The target is a post-transcriptional regulator from Halobacillus dabanensis, or possibly one domain of it, and the binder is a nanobody. All structures and binding effects described here are computed, and none has been measured.

Target sequence: MDRNTLAYYLEDLWSKGFKLSDEDVQFIYFGKNSTNATEWKTIIALRMTLKIQKSFDPSFFISVLEYVSSPHIKQKRQAYEAIESRLSIAETTNH

Starting nanobody: DVQLVESGGGLVQPGGSLRLSCAASESIASVNFMAWYRQGPGEQRELVAVIDSSGKTLYADSVKGRFTISRDNAKNMVYLLMSNLRPEDTAVYYCNRGGPDPWGQGTQVTVSS

Residues are numbered sequentially along each chain, without an antibody numbering scheme. The site is helical, with one stretch of the target running from Glu23 to Thr35, another from Pro58 to Tyr67, and Arg86 alongside. It combines the nonpolar side chains of Phe27, Phe30 and Ile62 with serines and glutamates. The nanobody meets it with its binding loops (CDR1, CDR2 and CDR3) and with framework residues, including Tyr37 and Leu47.

The first round makes the change D52E in CDR2, where Asp52 rests against the target's Phe30 and Ser34 and hydrogen-bonds to the serine. As modeled, this appears to impair binding severely, and the complex cannot be placed reliably. Glutamate keeps the charge but is one carbon longer, so it may overshoot Ser34.

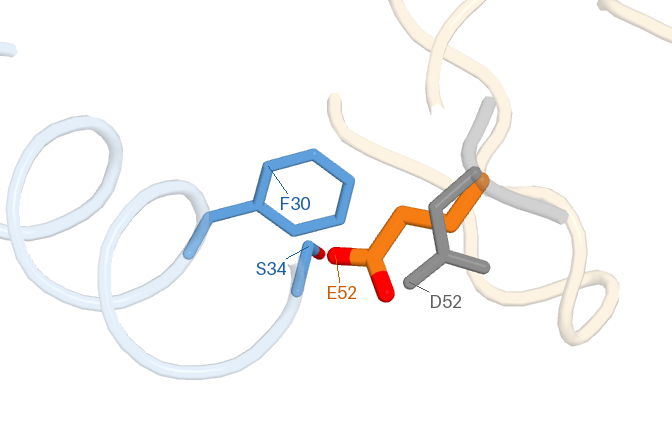
D52E is overlaid on the earlier pose near Phe30 and Ser34, with the old side chain gray, the new one orange and target residues blue. Throughout, dashed lines are the polar contacts of just the one model drawn; a bond that most other predictions lack is treated as absent in the text.

The second round tries D101N in CDR3, where Asp101 has no lasting contact with the target. Modeling suggests that the binder gains affinity, and the change is carried forward. Asn101 makes no lasting contact either, so the contacts offer no explanation, though losing a negative charge may suit a site bearing glutamates.

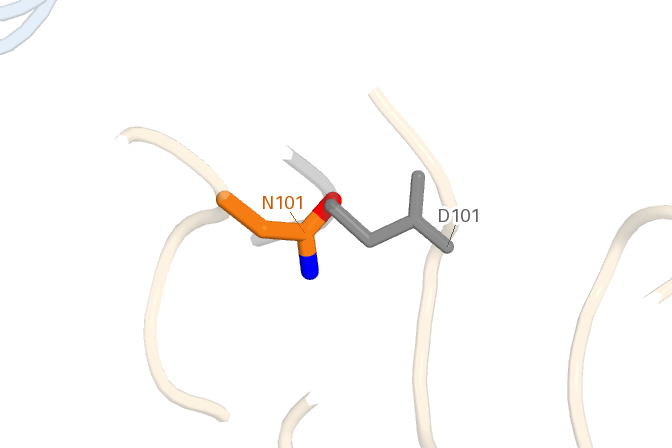
D101N is shown with no target residue close enough to draw.

The third round pairs L58R with G99S. Leu58, in CDR2, lies against the target's Phe27 and Phe30, while Gly99, in CDR3, grazes its Ser59 and Ser63. The complex is likely far looser than with the best design so far, and its arrangement is uncertain. A charge replacing leucine on an aromatic patch is a plausible cause, but the two effects cannot be separated.

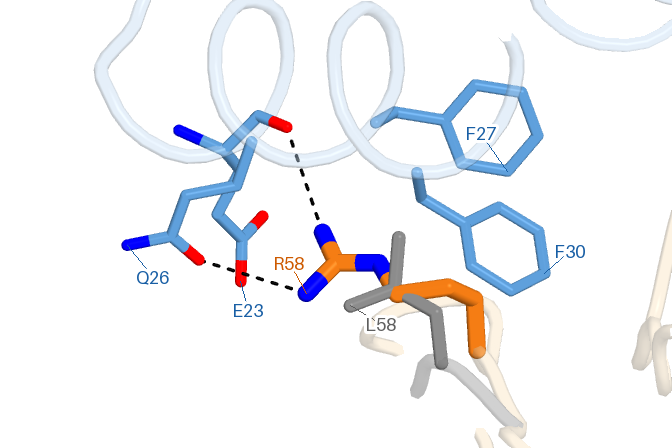
L58R is shown with the target's Glu23, Gln26, Phe27 and Phe30.

The fourth round tests F33R in CDR1, where Phe33 nestles among the target's Phe30, Gly31, Ser34, Thr35 and Ile62. Per the model, this probably lowers affinity sharply, and no dependable binding geometry emerges. A flexible, charged side chain presumably cannot fill this hollow as a flat, nonpolar ring does.

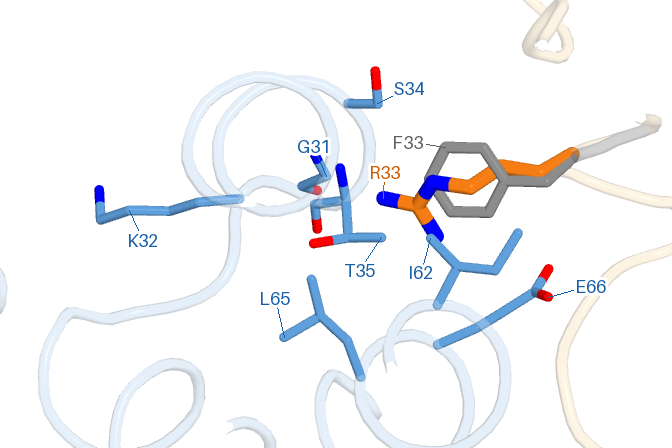
F33R is overlaid on the earlier pose near target residues including Ser34, Thr35, Ile62 and Glu66.

The fifth round introduces K56Y in CDR2, where Lys56 only brushes the target's Phe30. This probably leaves the binder holding the target about as tightly, and it is not adopted. Tyr56 is just as peripheral, apparently too far out to stack on that ring.

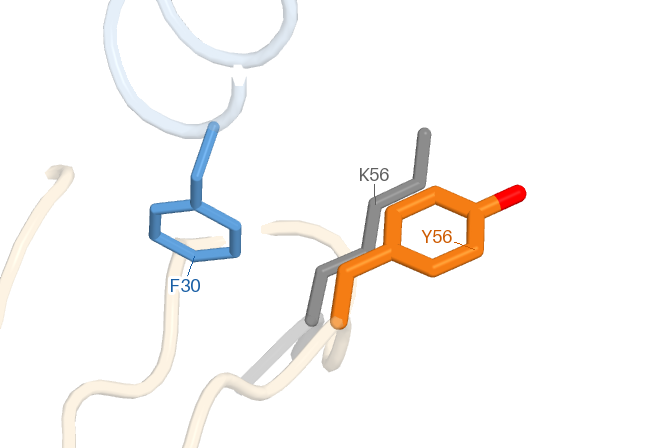
K56Y is shown beside the target's Phe30.

The sixth round returns to D52E, now with Asn101 present and Asp52 still touching the target's Phe30 and bonded to its Ser34. The modeled change again appears to weaken binding greatly. The complex is once more poorly defined, consistent with a need for the shorter reach of aspartate.

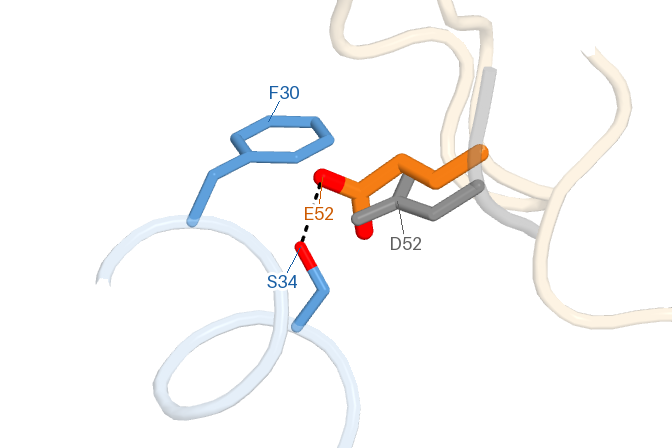
D52E is shown with the target's Phe30 and Ser34.

The seventh round combines D52P and T57D in CDR2, replacing the hydrogen-bond partner of the target's Ser34 and a threonine that skims its Phe30. Modeling suggests a large loss of affinity, with no trustworthy placement of the binder. Proline cannot supply the side-chain hydrogen bond, although the new charge at 57 may also contribute.

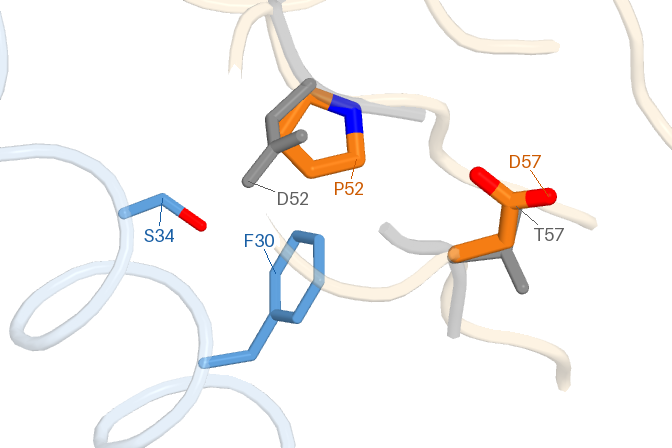
D52P and T57D are overlaid on the earlier pose near the target's Phe30 and Ser34.

The eighth round joins F33S to G98A. Phe33 occupies the hollow between the target's Phe30 and Ile62, and Gly98, in CDR3, lightly meets its Ser59 and Ser63. The resulting complex is likely looser than with the best design so far. Ser33 makes only glancing contact with the target's Phe30, Ser34 and Glu66, while Ala98 settles against its Ile62 and Glu66. The added methyl group probably cannot make up for the missing ring.

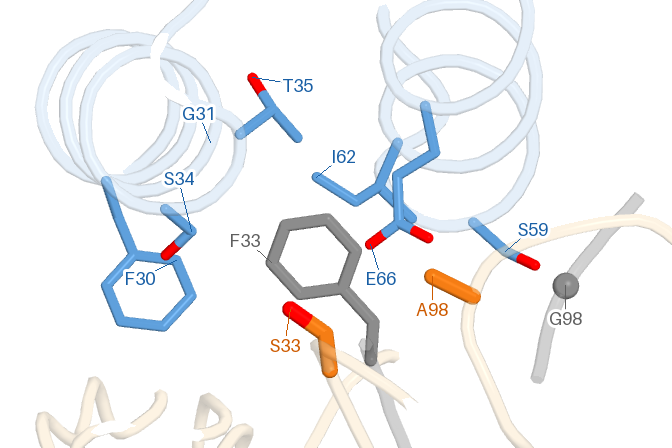
F33S and G98A are shown with target residues including Phe30, Ser34, Ile62 and Glu66.

The ninth round makes F33Y, adding a hydroxyl to the ring enclosed by the target's Phe30, Gly31, Ser34, Thr35 and Ile62. Per the model, affinity probably falls steeply, and the binder's position becomes uncertain. The hollow seems to lack either room or a polar partner for the hydroxyl.

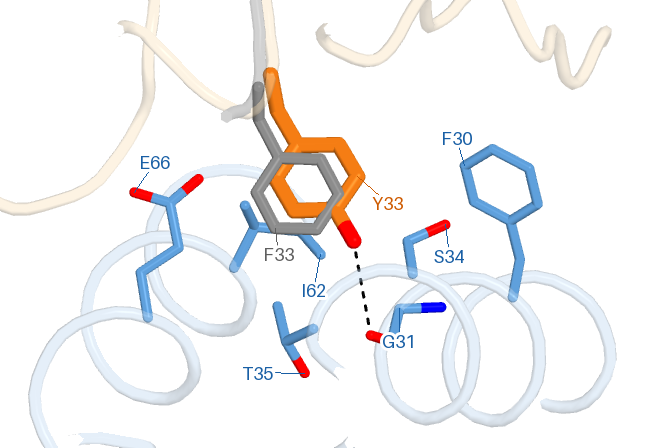
F33Y is shown with target residues including Phe30, Gly31, Thr35 and Ile62.

The tenth round couples F33L with D52T, altering both the ring in that hollow and the aspartate bonded to the target's Ser34. Probably, the pair leaves the binder attached much less tightly, and no reliable complex is obtained. Leucine lacks the flat face of phenylalanine and threonine lacks the carboxylate, so either could be responsible.

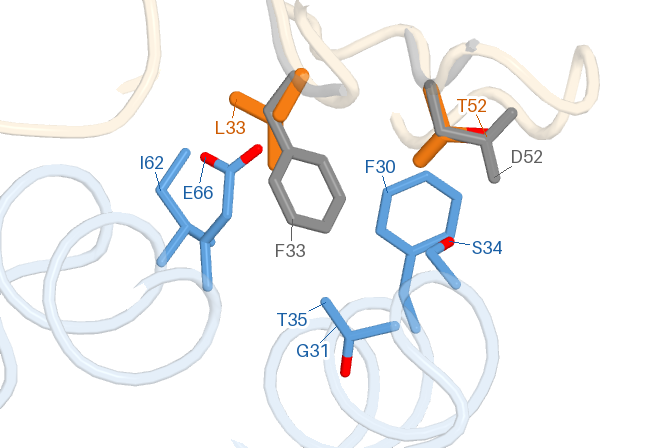
F33L and D52T are overlaid on the earlier pose near target residues including Phe30, Ser34 and Ile62.

The eleventh round brings together N32K and G99L. Asn32, in CDR1, hydrogen-bonds to the backbone of the target's Ser34, and Gly99 makes only faint contact with its Ser59 and Ser63. In the model the pair appears to enhance binding, and both changes are kept. The binder's Lys32 preserves the hydrogen bond and reaches the target's Glu66, whose charge it complements. Leu99 lies against the target's Phe60 and forms backbone hydrogen bonds with its Ser63 and Arg86, while framework Trp103 regains contact with its Ser59. Either change, or both, may account for the gain.

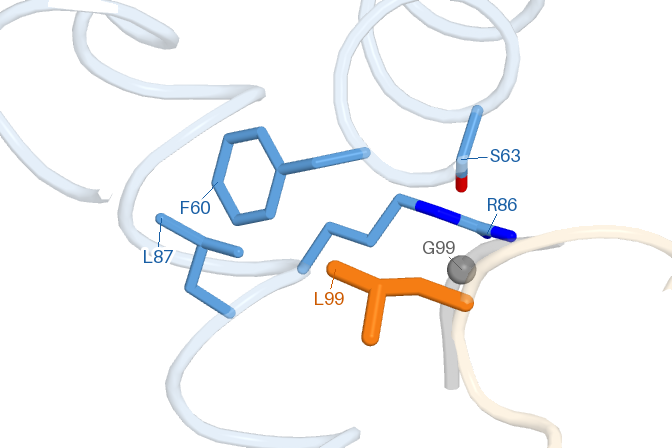
G99L is shown with the target's Phe60, Ser63, Arg86 and Leu87.

The twelfth round applies T57F and G98V. Thr57 sits at the fringe of the target's Phe30, and Gly98 at the fringe of its Ser59 and Ser63. Modeling suggests that the binder gains affinity, and both changes join the best design so far. Phe57 stays peripheral, whereas Val98 fits against the target's Ile62 and Ser63, with a backbone hydrogen bond to the latter. Valine may fill space that glycine left empty, though its effect is not isolated.

Neighboring contacts also shift. The binder's Phe33 reaches the target's Glu66, Tyr37 hydrogen-bonds to its Ser59, and Leu47 meets its Pro58. In exchange, Asp52 draws away from the target's Phe30, and Leu99 gives up Phe60 and its backbone bond to Ser63.

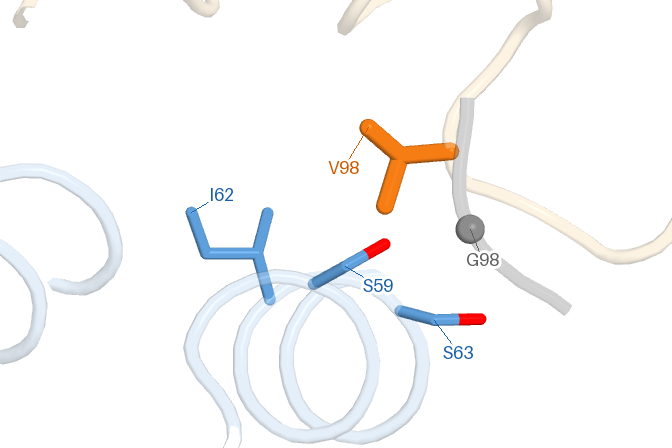
G98V is shown with the target's Ser59, Ile62 and Ser63.

The thirteenth round makes L99A and N101Q in CDR3. Leu99 now rests on the target's Ser63 and Glu66, while Asn101 has no stable partner. This complex is likely looser than with the best design so far. Ala99 merely skims the target's Ser63 and Arg86, and Gln101 its His95. Lost bulk at 99 is the more evident explanation, although the glutamine may matter too.

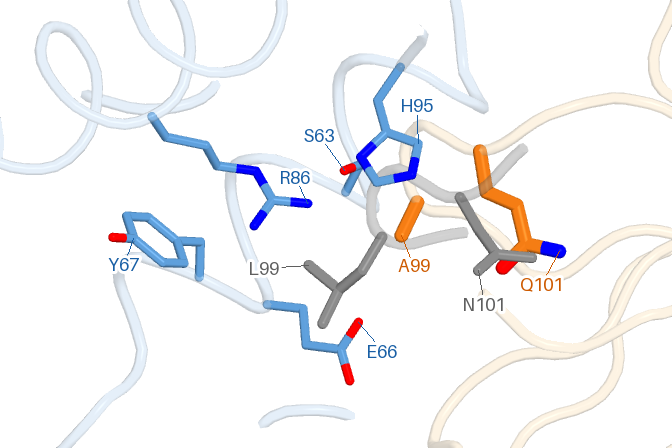
L99A and N101Q are shown with the target's Ser63, Glu66, Tyr67, Arg86 and His95.

The fourteenth round combines D52P with Y59R in CDR2. Asp52 is bonded to the target's Ser34, and Tyr59 lightly touches its Glu23 and Phe27. Per the model, the pair probably lowers affinity greatly. Pro52 lies against the target's Phe30 and Ser34 without the hydrogen bond, and Arg59 finds no steady partner. The binder's Tyr37 loses the target's Ser59 and Leu58 loses its Gln26, while Val98 and Leu99 reach its Glu66 and Tyr67, respectively. The result fits a need for polar bonding at 52, without ruling out harm from the arginine.

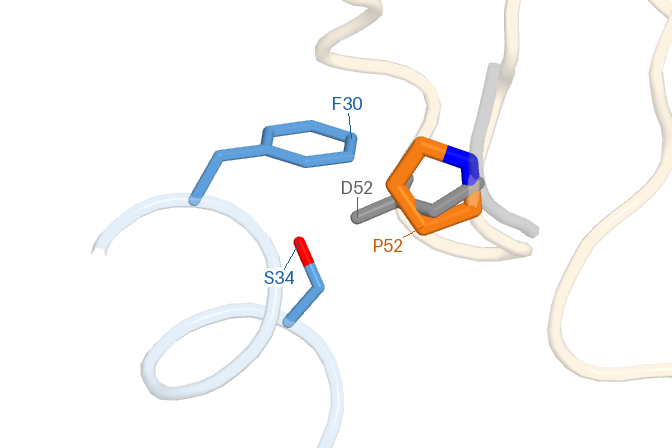
D52P is shown with the target's Phe30 and Ser34.

The fifteenth round tries V50T and L58I in CDR2. Both original residues cover the target's Phe27 and Phe30, and Leu58 also meets its Gln26. Probably, the binder holds the target about as tightly, and the changes are set aside. Ile58 keeps the same partners, while Thr50 retains only Phe30. Leu99 gains the target's Tyr67, but Tyr37 loses its Ser59 and framework Lys64 loses a hydrogen bond to its Gln26. Similar side-chain sizes may explain the tolerance.

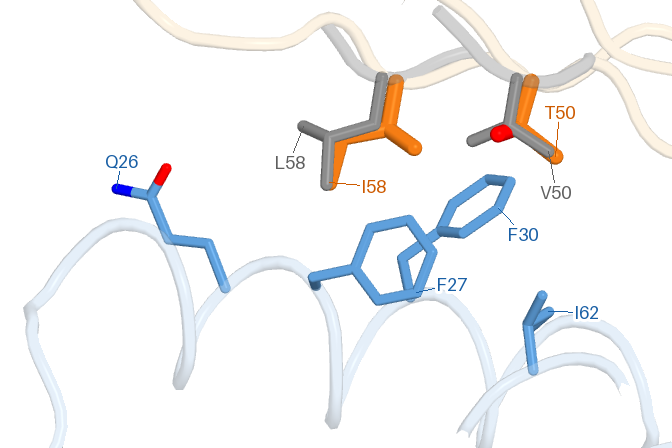
L58I and V50T are shown with the target's Gln26, Phe27, Phe30 and Ile62.

The sixteenth round introduces F57Y and P100W. Phe57 grazes the target's Phe30, and Pro100, in CDR3, leans on its Arg86. As modeled, the pair appears to impair binding severely. Tyr57 remains marginal, while Trp100 spreads over the target's Val64, Arg86, Leu87 and Ala90, and Leu99 recovers its backbone bond to Ser63. However, the binder's Leu47, Lys64 and Val98 lose their respective contacts with the target's Pro58, Gln26 and Ser63. The large ring, or the loss of proline's rigidity, may unseat the rest of the interface.

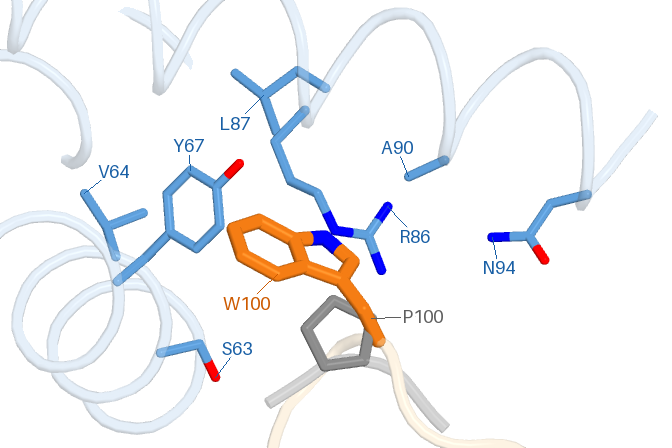
P100W is shown with target residues including Val64, Arg86, Leu87 and Ala90.

The seventeenth round pairs F33L with V50W. Phe33 contacts the target's Phe30, Ser34, Thr35, Ile62 and Glu66, and Val50 sits against its Phe27 and Phe30. Modeling suggests that the binder loses much of its affinity, and the complex cannot be positioned with any certainty. Leucine may fit the hollow poorly, tryptophan may crowd the target's rings, or both.

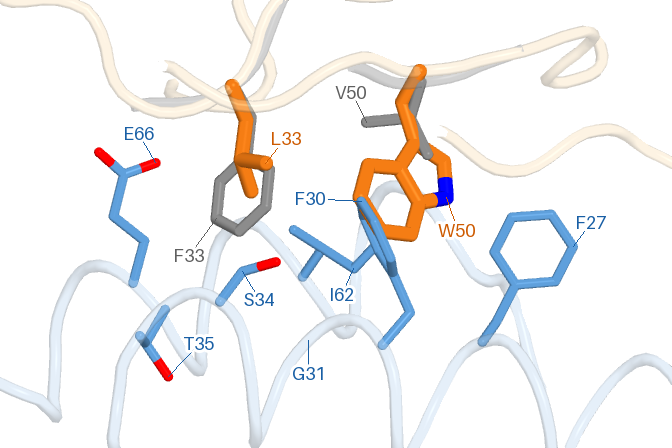
F33L and V50W are overlaid on the earlier pose near target residues including Phe27, Phe30 and Ile62.

The best design overall is that of the twelfth round, carrying N32K, T57F, G98V, G99L and D101N. It is predicted to bind far better than the starting nanobody, and its interface is modeled with confidence.

Final sequence: DVQLVESGGGLVQPGGSLRLSCAASESIASVKFMAWYRQGPGEQRELVAVIDSSGKFLYADSVKGRFTISRDNAKNMVYLLMSNLRPEDTAVYYCNRVLPNPWGQGTQVTVSS

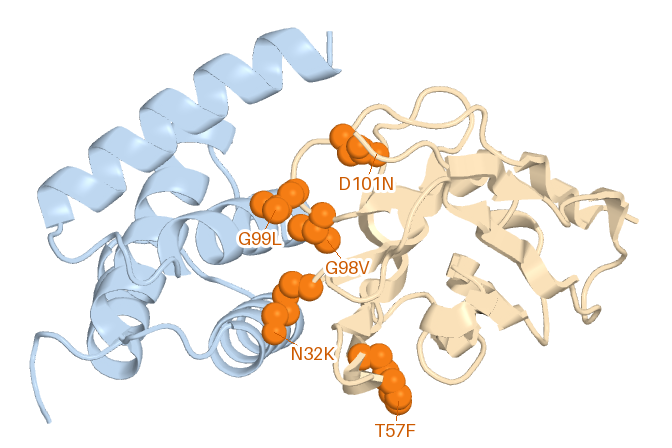
The final complex is shown with the target pale blue, the binder pale orange and the side chains that differ from the start as orange spheres.

Against this target, the predictions favor phenylalanine at binder position 33, between the target's Phe30 and Ile62, and aspartate at 52, hydrogen-bonded to its Ser34. Every variant replacing either is predicted to bind less well, even with the close analogues tyrosine and glutamate. The target's Phe27 and Phe30 suit modestly sized, uncharged side chains at 50 and 58, supported by framework Leu47, while Tyr37, Asp61 and Lys64 hydrogen-bond to its Ser59, Glu23 and Gln26, respectively.

In CDR3, the predictions favor valine and leucine at 98 and 99 against the target's Ile62, Ser63 and Glu66, proline at 100 beside its Arg86, and asparagine over aspartate at 101. Lysine at 32 suits the target's nearby Glu66, though it was tested only alongside leucine at 99. Positions 56 and 57 offer little direct contact. On the evidence of paired changes, the predictions also argue against a charge at 58, a small side chain at 99, and tryptophan at 50 or 100, even where added bulk reaches more of the target.